# Exploring a minibinder's interface with a Cx9C protein

The starting design is a 70-residue helical minibinder that sets its first two helices against mitochondrial Cx9C motif-containing protein 4 from Exobasidiomycetes.

Target sequence: MPSDNLDGDSPCHPHACAIQSCMQKTWDQDKCQALIDDLHRCCARFYIKKPGAATESCPLESVVRKRLKGMNEDGLLKDMEKNAK

Starting binder: SPEIKRRIKRIIKRFWFLLFMADISDEKRKEIKDLLKALVKELQSENINDEKIKELIEKLKKVERKIRKQ

Predicted structure:
């Protein structure tokens, strides 16, 4: 499983790399959906740890929340809401 | 030609990134996904139809412009 690297220079970057590798191998986004979901989970953990921060591998926090709702990740959503202004 | 295939692959990767990074409507997301699937199918065919590729890329660019206006 890809590392989160939340304290490193490129948080969640290994998750983005895993998606790119899967897409290059399969050329089918549906086959890579689990990896895409894992990226959004990593990005949720990033925003929980560092509210207001940004990283190139993550969509905006609002996009991550929207995706998590579709993934039934109520626990991560709850933790993200604790840090909301 | 290998250069054309490389360019098509870059376009596909760019729009895949857009699909999960951008805040786009479900309608536009489906439109992009369908266009990308068609583009990938053409890229993997024995005889790539350059005119079909150009048409698919122009449709993708049109959707991207609509997203940027929002």
């Amino acid at each position: 499983m890809p590392s989160d690297n939340l304290d490193g220079d490129s948080p969640c970057h290994p998750h983005a790399c895993a998606i790119q590798s899967c897409m290059q191998k399969t050329w089918d986004q549906d086959k890579c959906q689990a990896l895409i979901d894992d990226l959004h989970r990593c990005c949720a953990r990033f925003y929980i740890k560092k509210p207001g921060a940004a990283t190139e591998s993550c969509p905006l926090e609002s996009v991550v929340r929207k995706r998590l709702k579709g993934m039934n990740e109520d626990g991560l959503l709850k933790d993200m809401e604790k840090n909301a202004k | 030609s290998p250069e054309i295939k490389r360019r098509i692959k870059r376009i596909i990767k760019r729009f895949w990134f857009l699909l999960f990074m951008a805040d786009i409507s479900d309608e536009k997301r489906k439109e992009i996904k369908d266009l990308l699937k068609a583009l990938v199918k053409e890229l993997q065919s024995e005889n790539i139809n350059d005119e079909k590729i150009k048409e698919l890329i122009e449709k993708l660019k049109k959707v991207e412009r609509k997203i940027r206006k929002q």

All structures and outcomes here come from a structure prediction model, and real binding may differ.

On binder helix 1, K9, I12 and W16 gather around target W27, F20 rests on target I19 and I36, and M21 meets target C58 and P59. In the following loop, D23 pairs with target K66, while K33 and K37 on helix 2 pair with target D30.

Each variant is compared with the parent sequence, the best design so far. Residues belong to the binder unless marked as the target's.

## K9M/K33R/K37M

Q: What happens when these interface lysines change?

A: Predicted binding is weaker, so the parent stays. The variant has no reliable placement. Methionine cannot keep K37's salt bridge to target D30, a possible cause, though the mutations are not tested separately.

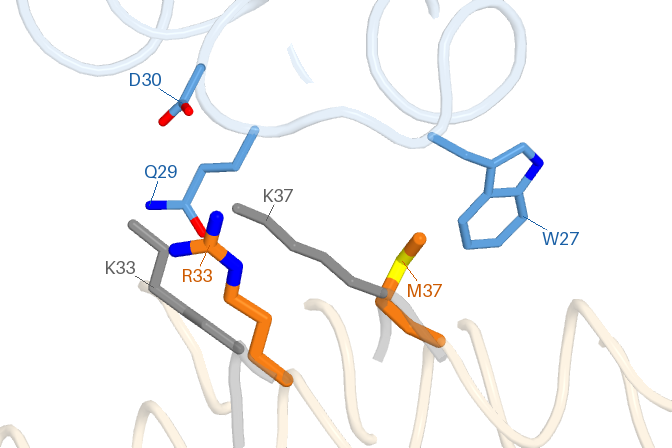
K33R and K37M near target W27, Q29 and D30, with old side chains gray, new ones orange and target residues blue. The close-ups each come from a single predicted structure, whose polar contacts are dashed; only those that persist from model to model count as bonds in the text.

## I12E/A22D

Q: How do acids fare in helix 1 and the loop?

A: The variant ranks lower and is dropped. Its docking is uncertain. I12 lay against target W27 and A22 grazed target V63, hydrophobic neighbors that probably suit a charge poorly.

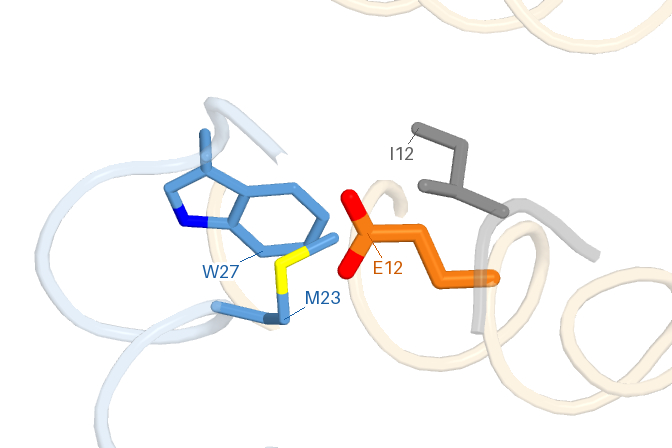
I12E near target M23 and W27, with the variant overlaid on the parent's pose.

## F17M/F20W

Q: What about replacing two phenylalanines on helix 1?

A: This variant outperforms the parent in silico and replaces it. Like F20, W20 contacts target I19 and I36 and makes a backbone hydrogen bond with target H40. Position 17 still lacks a steady partner, so the contacts leave the gain unexplained.

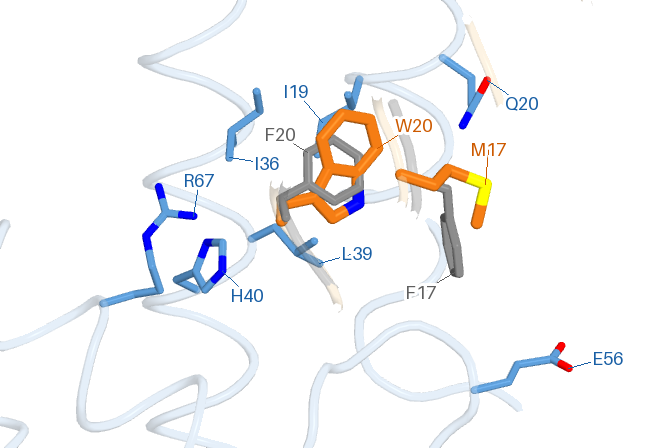
F20W and F17M amid target residues including I19, Q20, I36 and H40.

## W20I/K30R/E42Q

Q: How does isoleucine do at 20, alongside two helix 2 mutations?

A: Predicted binding is stronger, and all three carry forward. I20 retains only target I36, but A22 gains a backbone hydrogen bond to target R67 and L43 reaches target W27. K33 loses its salt bridge. With positions 30 and 42 making no steady contact, the smaller side chain may be letting the binder resettle.

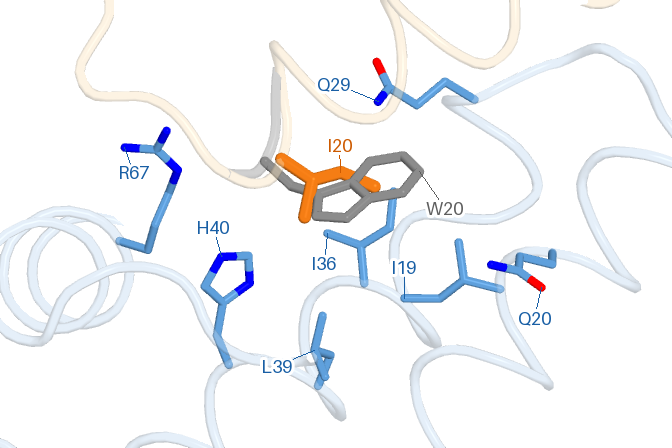
W20I with target I19, I36, H40 and R67 among its surroundings.

## W16F/M21Q

Q: What if helix 1 takes a smaller ring and a polar amide?

A: The variant underperforms in silico and is set aside. F16 keeps the tryptophan's partners and adds target I19, but Q21 only skims target C58 and P59, where methionine nestled. Losing that hydrophobic fit, plus A22's hydrogen bond, may explain the decline.

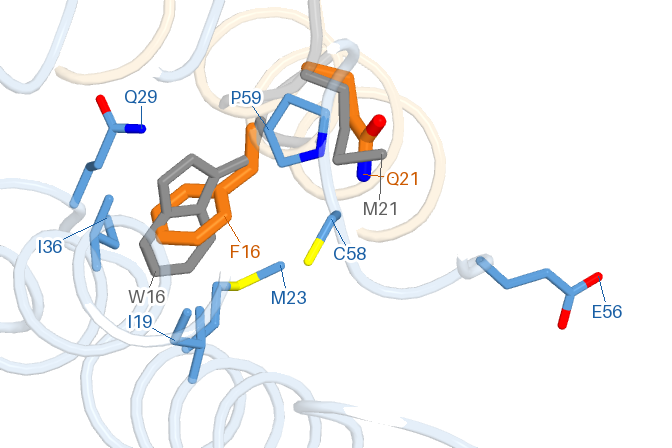
W16F and M21Q near target I19, M23, C58 and P59.

## A22G/I24V/K33R

Q: What comes of trimming the loop's side chains and placing arginine at 33?

A: The result ranks higher and becomes the parent. R33 forms a salt bridge with target D30, whereas lysine only brushed target Q29, so arginine's reach plausibly helps. Backbone hydrogen bonds also shift: positions 19 and 22 release target R67, and I20 gains target H40.

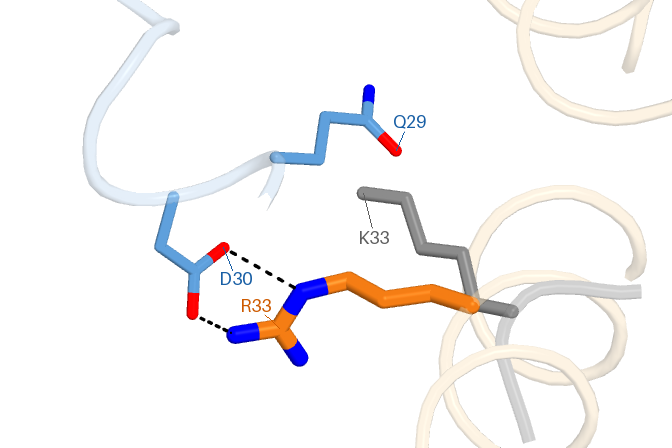
K33R beside target Q29 and D30.

## K13I/W16V

Q: How do branched hydrophobic residues fare midway along helix 1?

A: The variant is predicted to bind more tightly and is kept. K13 lay against target W27; I13 also covers target Q20 and M23, while V16 preserves contact with target M23. Broader packing may outweigh the loss of K37's salt bridge and I20's hydrogen bond.

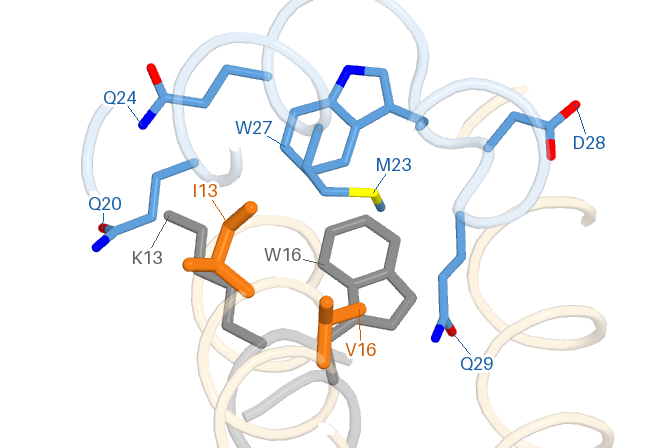
W16V and K13I near target Q20, M23, Q24 and W27.

## L19I/V40I

Q: What does another isoleucine on each contacting helix do?

A: The ranking is essentially unchanged, so the parent stands. Position 19 goes from grazing target Q29 to a backbone hydrogen bond with target R67, perhaps offset by R33's lost hydrogen bond to target Q29. Either side chain at 40 meets target W27.

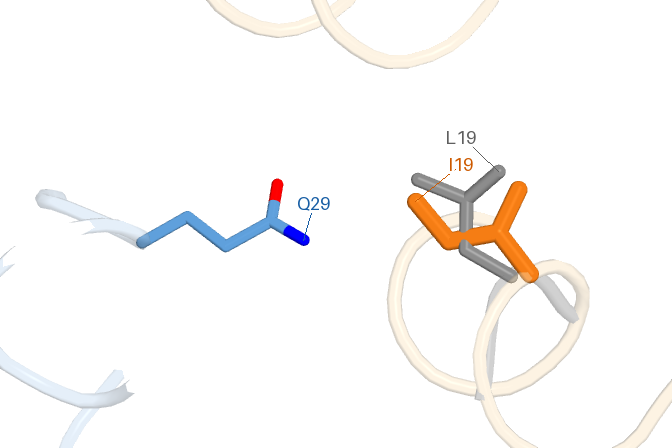
L19I beside target Q29.

## M21I/D23Q/R29W

Q: What follows from mutating in and around the first loop?

A: Predicted binding is far weaker, and the variant is discarded. No dependable pose emerges. M21 had covered target S57, C58 and P59, and D23 had paired with target K66. Disturbing either could hurt, as could added bulk near target R67.

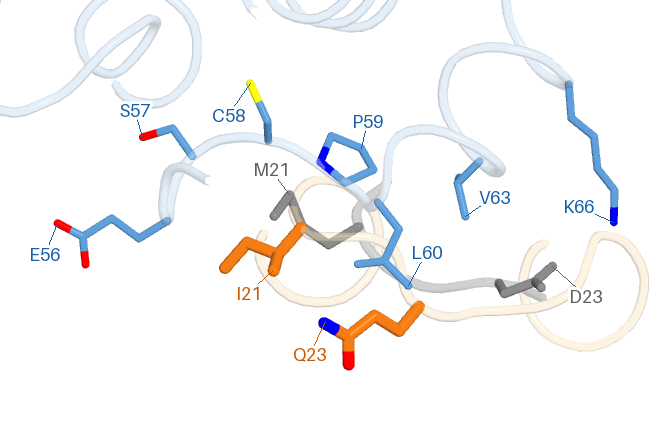
M21I and D23Q near target S57, C58, P59, V63 and K66.

## K5R/Q44K

Q: How do arginine on helix 1 and lysine on helix 2 perform?

A: Together they rank far lower and are not kept. Neither position steadily touches the target, before or after. R33 loses its hydrogen bond to target Q29, but that hardly explains so large a fall.

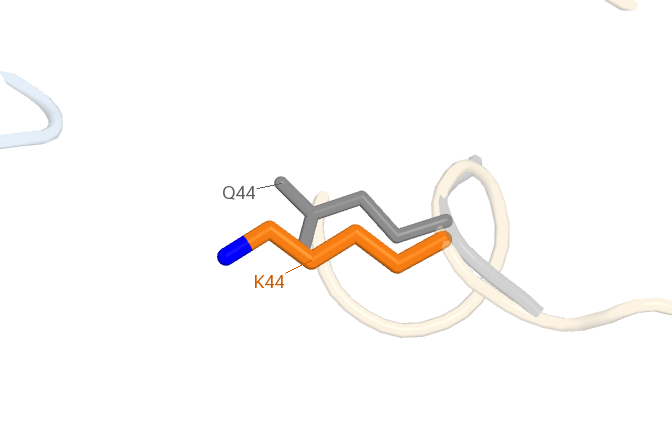
Q44K, with the parent superimposed on the variant's pose.

## D23S/D26P/D50A

Q: What if three aspartates are replaced?

A: The variant underperforms by a wide margin in silico, leaving the parent in place. S23 gives up both target V63 and the salt bridge to target K66. That loss is a likely contributor, though proline at 26 could also alter helix 2.

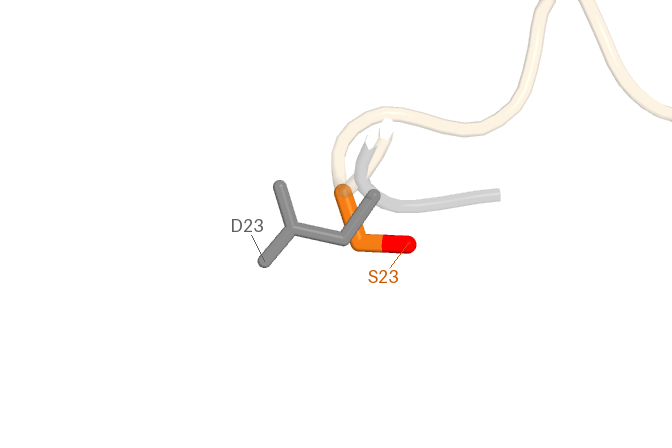
D23S, with the parent overlaid on the variant's pose.

## K28D/N49S

Q: What about mutations in helix 2 and the second loop?

A: Predicted binding holds about level, and the parent is retained. Neither site engages the target in either design, which may be why even a charge reversal is tolerated.

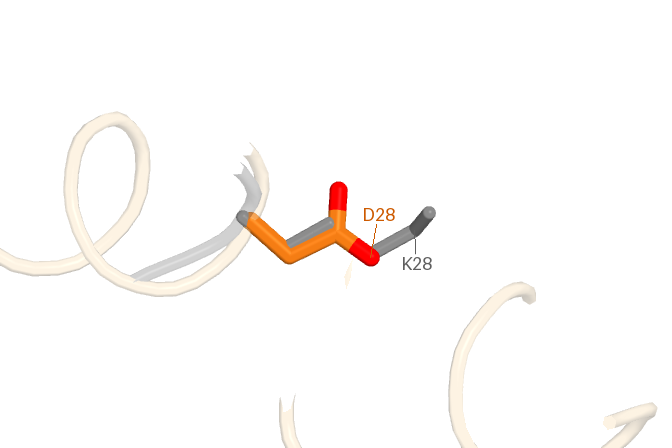
A close view of K28D.

## V16T/M17P/R33Y

Q: How does the interface respond to threonine, proline and tyrosine?

A: This variant ranks far lower and is abandoned. It cannot be placed with confidence. Proline may distort helix 1 where M17 met target Q20, threonine adds polarity where V16 met target M23, and tyrosine cannot form R33's salt bridge to target D30.

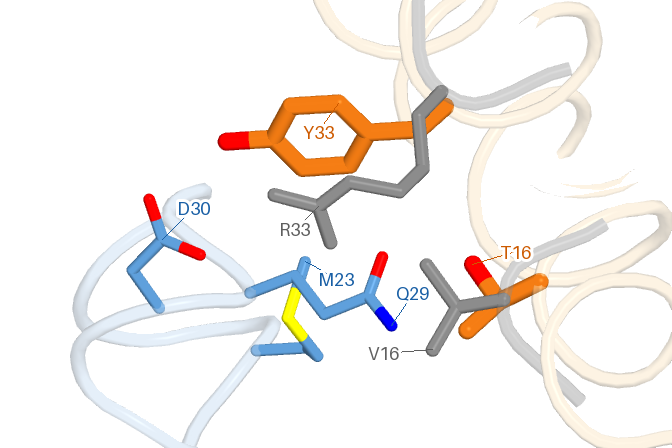
R33Y and V16T overlaid on the parent's pose, near target M23, Q29 and D30.

## I4L/K5R/L19G

Q: What does glycine at 19 do, with two mutations early in helix 1?

A: Predicted binding is stronger, giving a new parent. L19 merely brushed target Q29, whereas G19 makes a backbone hydrogen bond to target R67. I13, V16 and R29 gain packing too. Isoleucine at 19 made that bond without a net gain, so a closer fit may matter more. K5R's presence suggests it was not solely behind the K5R/Q44K decline.

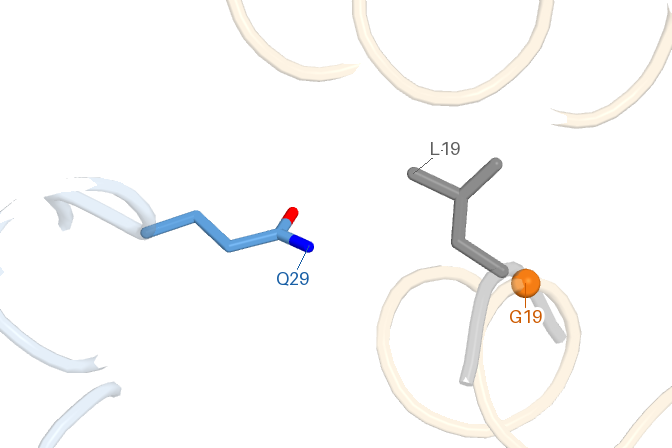
L19G beside target Q29.

## E3A/R29A/K52I

Q: What if each helix loses a charged residue?

A: The variant is predicted to bind more weakly and is dropped. A29 removes a like charge near target R67 but also the packing against it, and M21 slips off target P59. Those losses may outweigh K37's restored salt bridge to target D30.

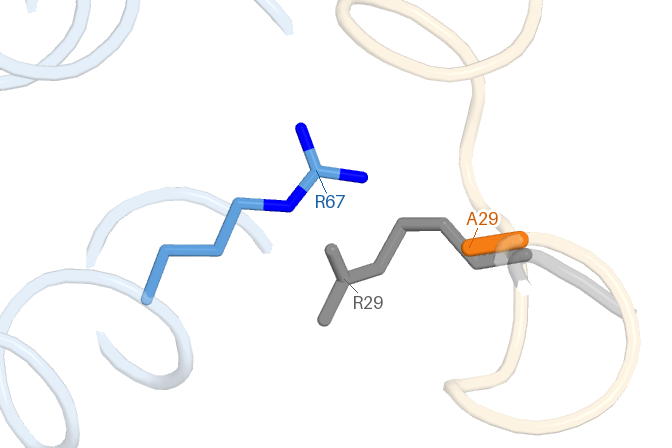
R29A near target R67.

## R29D/L36I

Q: How does aspartate at 29 fare, with isoleucine farther along helix 2?

A: The pair outperforms the parent in silico and is adopted. D29 has no steady contact, position 36 still grazes target Q29, and K37 regains target D30. The alanine variant restored that bridge too, so longer-range attraction between D29 and target R67 may be the difference.

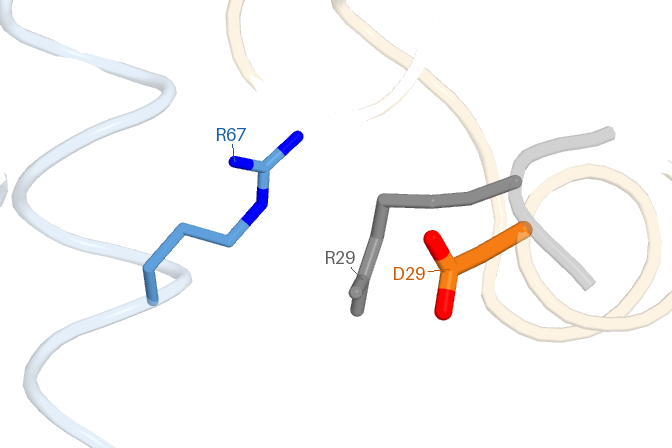
R29D near target R67.

## What this target wants

The best design is the R29D/L36I variant, which ranks far above the start and has a confidently predicted interface.

Final binder: SPELRRRIKRIIIRFVMLGIMGDVSDEKDREIRDLIKALVKQLQSENINDEKIKELIEKLKKVERKIRKQ

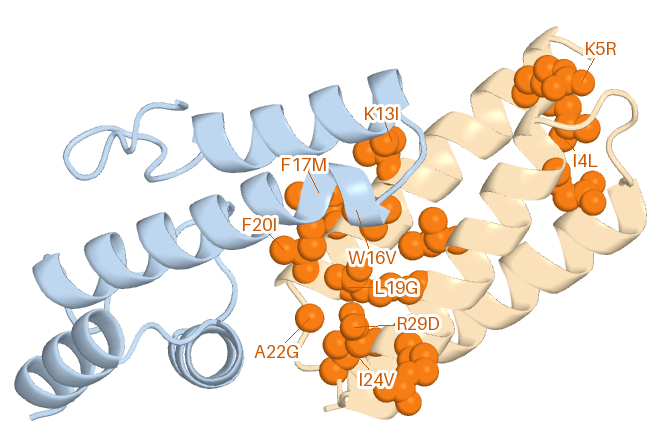
The final complex, with the target pale blue, the binder pale orange and side chains that differ from the start as orange spheres.

The predictions favor aliphatic packing around target W27, supplied by I12, I13, V40, L43 and the long side chain of K9. Large aromatics appear unnecessary at 16 and 20: V16 serves against target M23, and I20 against target I19 and I36. Flexible methionines suit position 17, by target Q20, and position 21, on the target's S57–P59 loop.

They also favor matched charges, with D23 facing target K66, R33 and K37 facing target D30, and possibly an acid at 29. Glycines at 19 and 22 fit a stretch where the backbone hydrogen-bonds to target R67.

Because mutations came in groups, the cautions are tentative. The predictions argue against polar or charged replacements at 12, 16 and 21, proline within helix 1, and removing the charges at 23, 33 or 37.